Engineer: A histidine, set in a helix just past a proline and a glycine, marks this site on a cupredoxin family protein from Hyphomicrobiales.

The target is: MSYFKNSAILALVLAMPLGLARGSEEQGHHGQDESSANGIPGDMNKPSRLVAVSMREGDGKMLFVPDAVTVAKGEQIHFQLRNDGELEHEFVLGTAEEFAEHAEKMKAPDTMHRGPNAVLLGPKASGDLVWKFTTPGDFEFACLIPGHLEAGMKGKVVVK

The starting 64-residue minibinder is: MIYVFYYSYKLKKGNWIKPKYVEYTEKQLKIFLKAFRNQVAKEHIEAYYKIFTEEEFEEFIKKQ

Predicted structure:
């Protein structure tokens, strides 16, 4: 065990995961195909504003670049995503409340986010997400791979 | 070689999350751990973690 360099604190070992929450039901989002709190999947036959986003690690951080996007109500964004890092990362659109709830639950983390609002990218991979923002407000995007949100890997979307 | 990063942290409400884990190669673990420790220190989060080999983790889980 090559662990002794780190001063681990006592484990909260009693609370084993209950295992079976609903993590894998990706049969389409019967509540989310037409709604996320901030919008809906974009129509590829309509104009989009291109926003390139890099996912990366460096200088003791994991981050999105840029980590903030301002959007007009009704605007369709084409997120051009690139994982420039060495780790697997996600780009998940949502709200701070949704991400906080995710952090509290033991539910399966990454398989729940295979919906139209999420893209999972291995190292050096690229992907696209087209999204129409329909609701003004302060929203977020985040990496929900275990430990990455907790390490601060998130960004803001302001819909005006 | 694949390592398991097993962790928990204390919420502002005072309770600890149920432990989570993630697997990394050694190179990936070094990158991830530096980011995790920096953020935990920056935000003054009370956190616990332990790093296992896969075999060590299997034994650890059997004893829980």
């Amino acid at each position: 065990m090559s662990y002794f360099k780190n001063s681990a604190i006592l484990a909260l070992v009693l609370a084993m995961p209950l295992g079976l929450a609903r993590g894998s039901e990706e049969q389409g989002h019967h509540g989310q195909d037409e709604s996320s709190a901030n919008g809906i999947p974009g129509d590829m036959n309509k104009p989009s504003r291109l926003v390139a986003v890099s996912m990366r690690e460096g200088d003791g951080k994991m981050l999105f670049v840029p980590d903030a996007v301002t959007v007009a109500k009704g605007e369709q964004i084409h997120f051009q995503l690139r994982n420039d890092g060495e780790l697997e990362h996600e780009f998940v659109l949502g709200t701070a409340e949704e991400f906080a709830e995710h952090a509290e639950k033991m539910k399966a983390p990454d398989t729940m986010h295979r919906g139209p609002n999420a893209v999972l990218l291995g190292p050096k991979a690229s992907g696209d997400l087209v999204w129409k923002f329909t609701t003004p407000g302060d929203f977020e995007f985040a990496c929900l791979i275990p430990g990455h949100l907790e390490a601060g890997m998130k960004g803001k979307v302001v819909v005006k | 070689m694949i390592y398991v990063f097993y962790y928990s942290y204390k919420l502002k409400k005072g309770n600890w999350i149920k432990p989570k884990y993630v697997e990394y190669t050694e190179k990936q673990l070094k990158i991830f751990l530096k980011a995790f420790r920096n953020q935990v220190a920056k935000e003054h989060i009370e956190a616990y973690y332990k790093i296992f080999t896969e075999e060590e983790f299997e034994e650890f889980i059997k004893k829980q």

Analyst: That is target H148, which hydrogen-bonds to binder Y24. Every structure and binding effect here is a computed prediction, with no measurement behind it.

Engineer: The first trial combines K13G and K50E. K13 forms a salt bridge with target E104, and K50 rests against target Y3. Is that likely to hurt?

Analyst: No, predicted binding stays about the same, so neither is kept. Both contacts disappear, suggesting neither is essential.

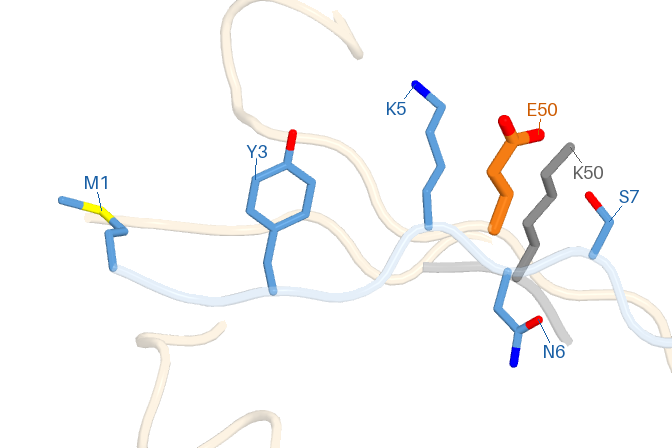
K50E near target Y3, K5 and N6, with the old side chain gray, the new one orange and target residues blue. These views use one predicted model apiece and draw its polar contacts as dashes; a bond that most other predictions lack is treated as absent in the text.

Engineer: What would you expect from Y48K? Y48 grazes target I9 and A11.

Analyst: Expect roughly unchanged binding; the parent sequence stays. K48 makes no lasting contact, and binder K20 loses its salt bridge to target E150, apparently at little cost.

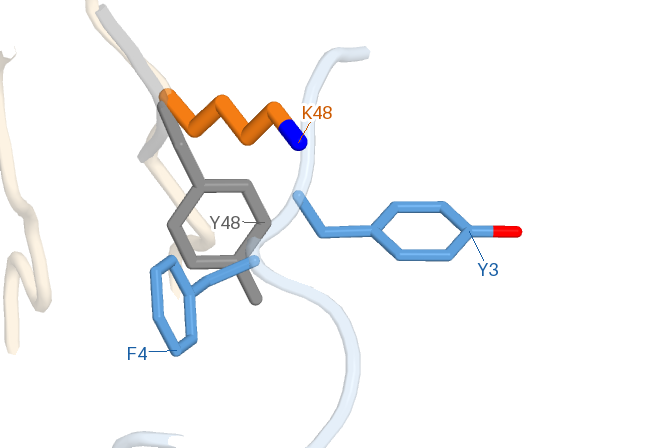
Y48K with target Y3 and F4, the old binder overlaid on the new pose.

Engineer: E56 just brushes target M1. Tell me plainly whether E56K helps or harms.

Analyst: Neither, in the prediction, and it is dropped. K56 has no steady partner, which may explain why reversing the charge matters little.

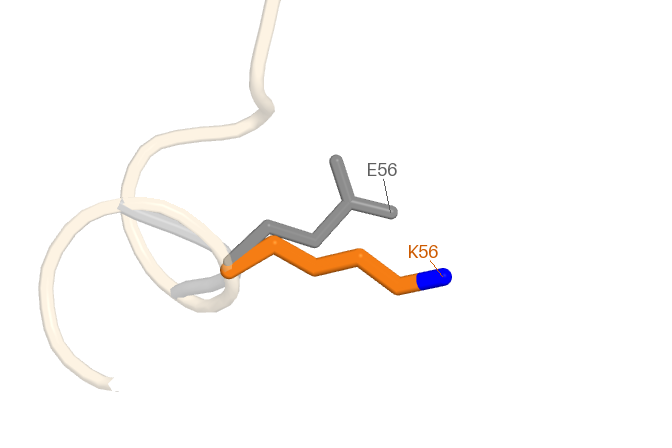
E56K, with no target residue close enough to draw.

Engineer: Q28 hydrogen-bonds to the backbone of target E86 and lies against target L87. Does Q28E improve on the parent sequence?

Analyst: No, predicted binding is on a par, so Q28 stays. Glutamate still meets L87 but, lacking an amide donor, loses the hydrogen bond. Binder Y7 and K20 also lose their polar links to target E150.

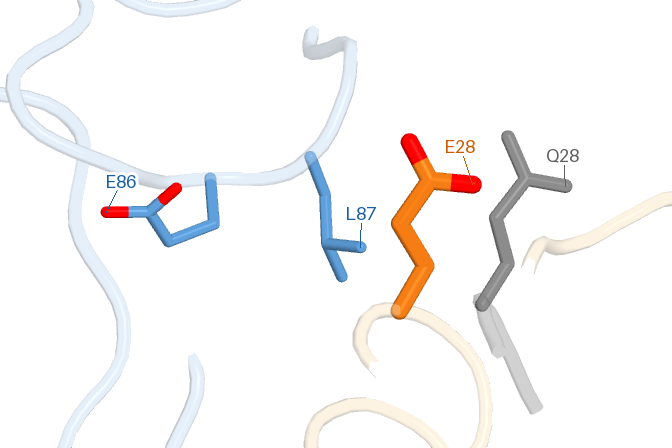
Q28E beside target E86 and L87.

Engineer: A35 nestles against target K61 and M62. Would A35I with K50R hurt?

Analyst: Yes, it likely hurts, and both are discarded. I35 also reaches target E57 and G60, while R50 leaves target Y3. Binder K34 and N38 lose hold of G60. Isoleucine's bulk may displace the helix, though K50R could be responsible.

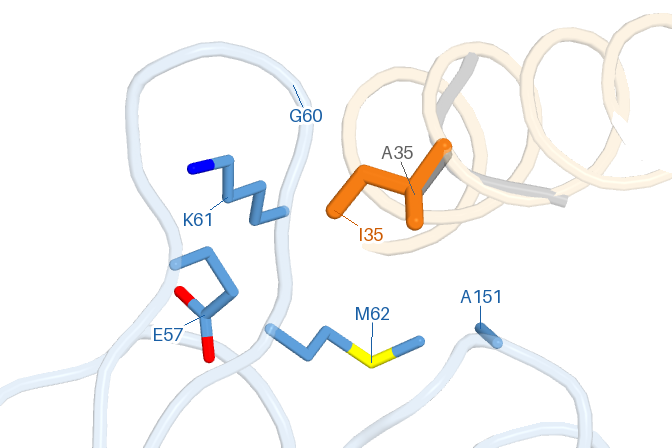
A35I among target E57, G60, K61 and M62.

Engineer: What should I expect from P19M with K50I? P19 has no steady contact, while K50 touches target Y3.

Analyst: Expect similar binding, with neither retained. M19 skims target M16 and M106, and I50 skims target L12, probably burying too little surface to matter.

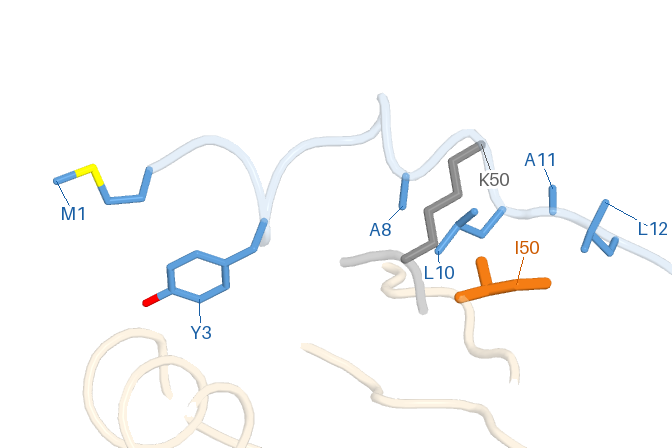
K50I near target Y3, A11 and L12.

Engineer: Y9 lies against target E150, and I17 grazes target A103. Do Y9R and I17T together help or harm?

Analyst: They help, as modelled, and both enter the parent sequence. R9 stays against E150, and T17 settles onto A103. The binder shifts, bringing its K20 and V22 onto target P146 and its F36 onto target G147, though K20's salt bridge goes. Arginine may suit the acidic neighbor, but neither change earns the credit alone.

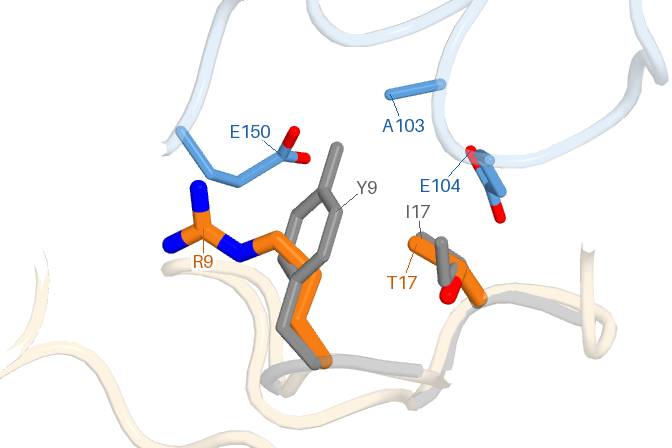
Y9R and I17T with target A103, E104 and E150.

Engineer: K50 now has no steady contact. Does K50R alone improve binding?

Analyst: No, predicted binding declines sharply, so K50 stays. R50 has no partner either. Binder K13 gains a salt bridge to target E104, while binder K20 loses a hydrogen bond to the backbone of target A103. These contacts hardly explain so large a drop.

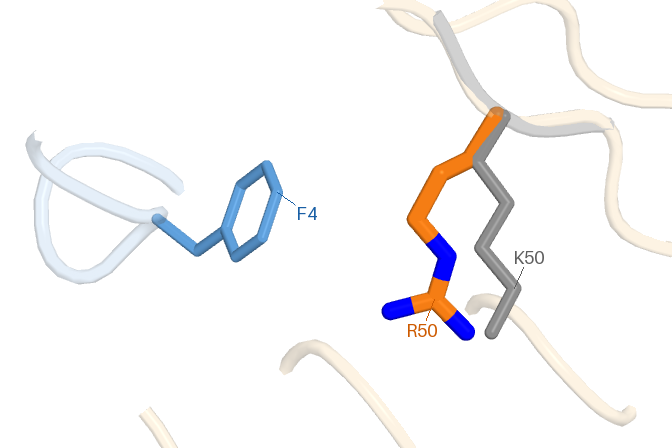
K50R near target F4.

Engineer: V40 lightly touches target E150. Is V40T likely to hurt?

Analyst: No, it should actually help, and it is carried forward. T40 still only brushes E150, while binder V22 leaves target P146 and binder F36 leaves target A151. A hydroxyl may suit the nearby carboxylate, but the contacts show no clear cause.

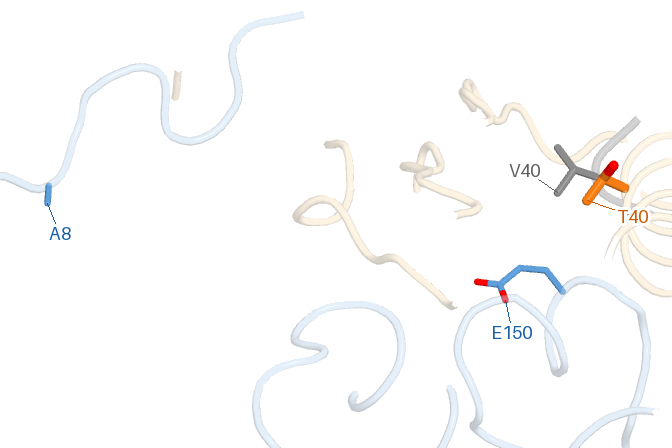
V40T with target A8 and E150.

Engineer: What would you expect from P19A with F36I? P19 has no steady partner; F36 covers target G147 and E150.

Analyst: Expect much weaker binding; neither is kept. A19 makes no lasting contact, and I36 holds only G147. Binder Y7 and K20 lose their hydrogen bonds to the target backbone at G147 and A103. Losing the flat ring or proline's rigidity could be the cause.

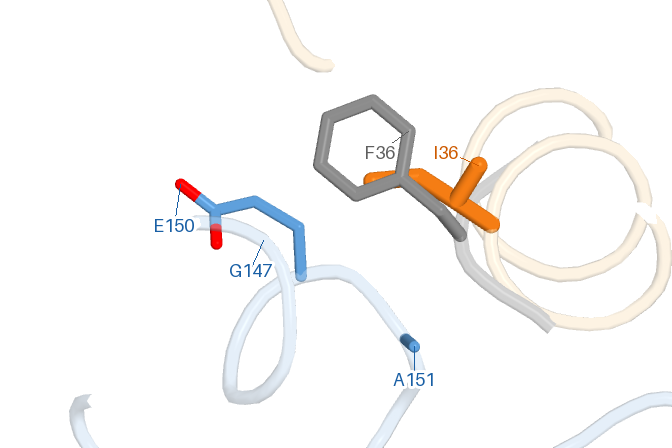
F36I beside target G147, E150 and A151.

Engineer: Does Y6F with F36Y help or harm? Y6 has no steady contact, and F36 sits on that same patch.

Analyst: It harms predicted binding, so the parent sequence stands. F6 meets target L12 and Y36 adds target A151, but binder K20 again loses its bond to target A103. Extra contact evidently need not mean a better fit, and either change could be responsible.

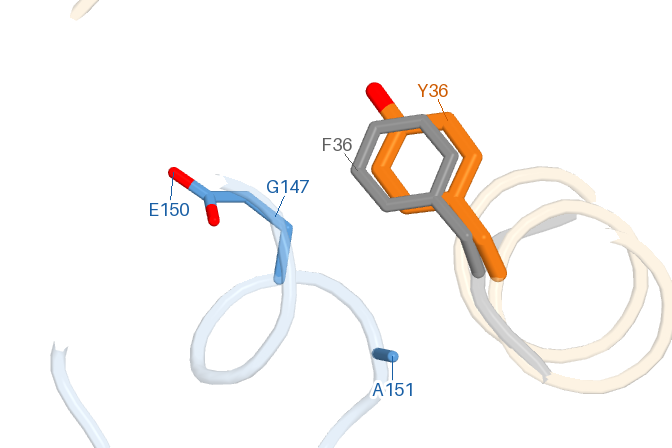
F36Y against target G147, E150 and A151.

Engineer: Does Y6R with Q28D beat the parent sequence? Y6 is without a partner, while Q28 touches target E86 and L87.

Analyst: No, predicted binding falls steeply, and both are dropped. R6 finds no partner, D28 keeps L87 but loses the hydrogen bond, and binder K27 stops packing against E86. Glutamate lost that bond harmlessly in an earlier parent sequence, so aspartate's shorter reach or arginine disturbing the binder's strand may matter more.

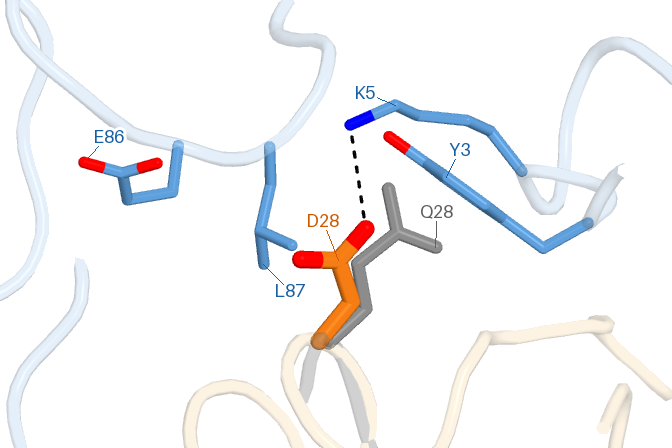
Q28D near target E86 and L87.

Engineer: Y49 makes no lasting contact with the target. Would Y49E hurt?

Analyst: No, it should help, and it joins the parent sequence. E49 has no partner either, but the binder shifts and its Y21 meets target F4, so the benefit is presumably indirect.

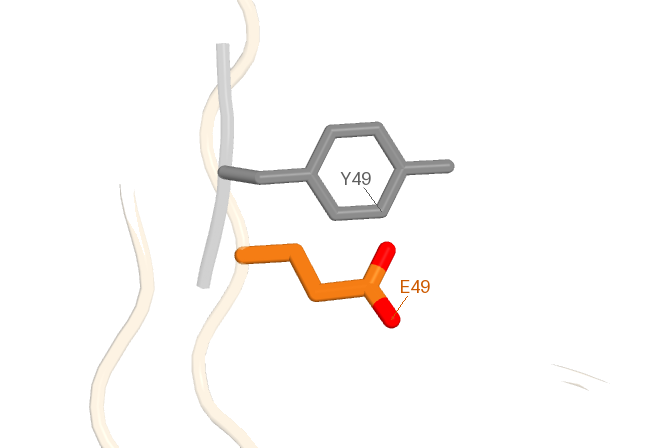
Y49E, with no target residue near enough to show.

Engineer: What would you expect from Y24R with I31R? Y24 touches target L87 and bonds to target H148; I31 lies against target E57, E86 and L87.

Analyst: Expect far weaker binding; both are rejected. No reliable binding pose emerges, so new contacts are unknown. Despite the nearby glutamates, charged side chains probably spoil the hydrophobic packing around L87, though the changes cannot be separated.

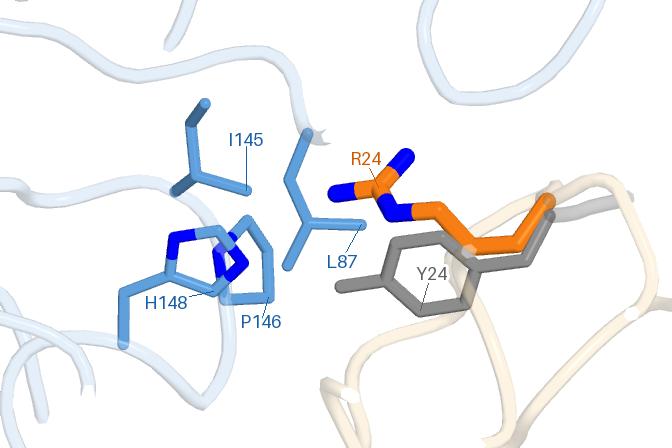
Y24R overlaid on the earlier pose, with target L87, I145, P146 and H148.

Engineer: Neither Y48 nor I61 now has a steady target contact. Does Y48K with I61L help or harm?

Analyst: It helps, by prediction, and both are adopted. Neither new residue engages the target, so the contacts give no explanation. Y48K was neutral earlier, but in a different parent sequence, so I61L cannot claim sole credit.

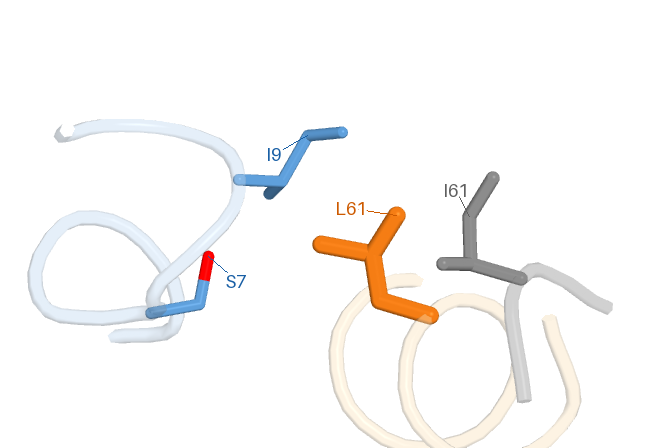
I61L near target S7 and I9.

Engineer: E58 also lacks a steady contact. Does E58M improve binding?

Analyst: No, predicted binding is on a par, and E58 stays. M58 finds no partner, and binder K27 loses its salt bridge to target E86, seemingly with little penalty.

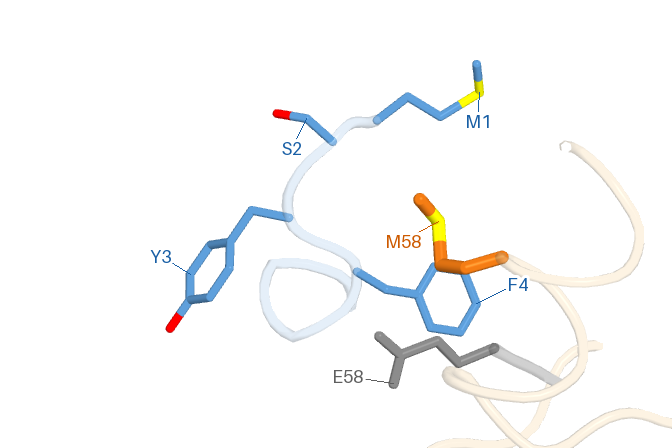
E58M near target M1, S2, Y3 and F4.

Engineer: Which design is best overall?

Analyst: The one carrying Y9R, I17T, V40T, Y48K, Y49E and I61L. It is predicted to bind far better than the start, with a confidently modelled interface.

Its sequence is: MIYVFYYSRKLKKGNWTKPKYVEYTEKQLKIFLKAFRNQTAKEHIEAKEKIFTEEEFEEFLKKQ

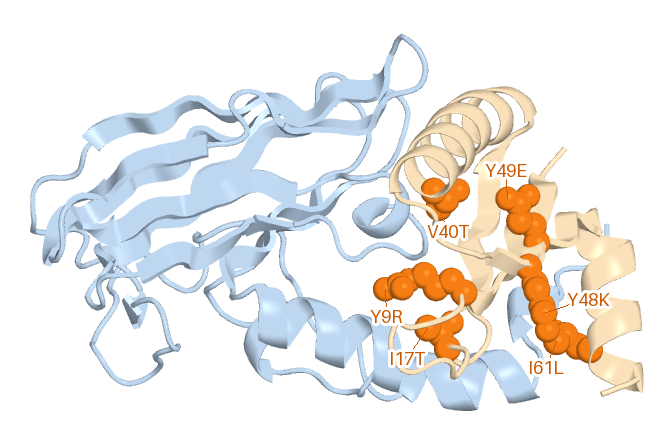
The final complex, with the target pale blue, the binder pale orange and changed side chains as orange spheres.

Engineer: What does this target want from a binder?

Analyst: The predictions favor aromatic and hydrophobic cover around target L87 and P146 to H148, supplied by binder Y7, Y24, I31, F32 and F36. They favor hydrogen-bond donors toward the target backbone: binder Y7 to G147, K20 to A103 and N38 to G60. Near target E150, binder R9 and T40 suit the model, while individual salt bridges look dispensable.

On the binder, they argue against arginine at 50 or at 24 and 31 together. Keeping A35 small and F36 unchanged also looks safer, although that evidence comes from paired changes. Positions without steady target contacts deserve attention too, since changes there move predicted binding in both directions.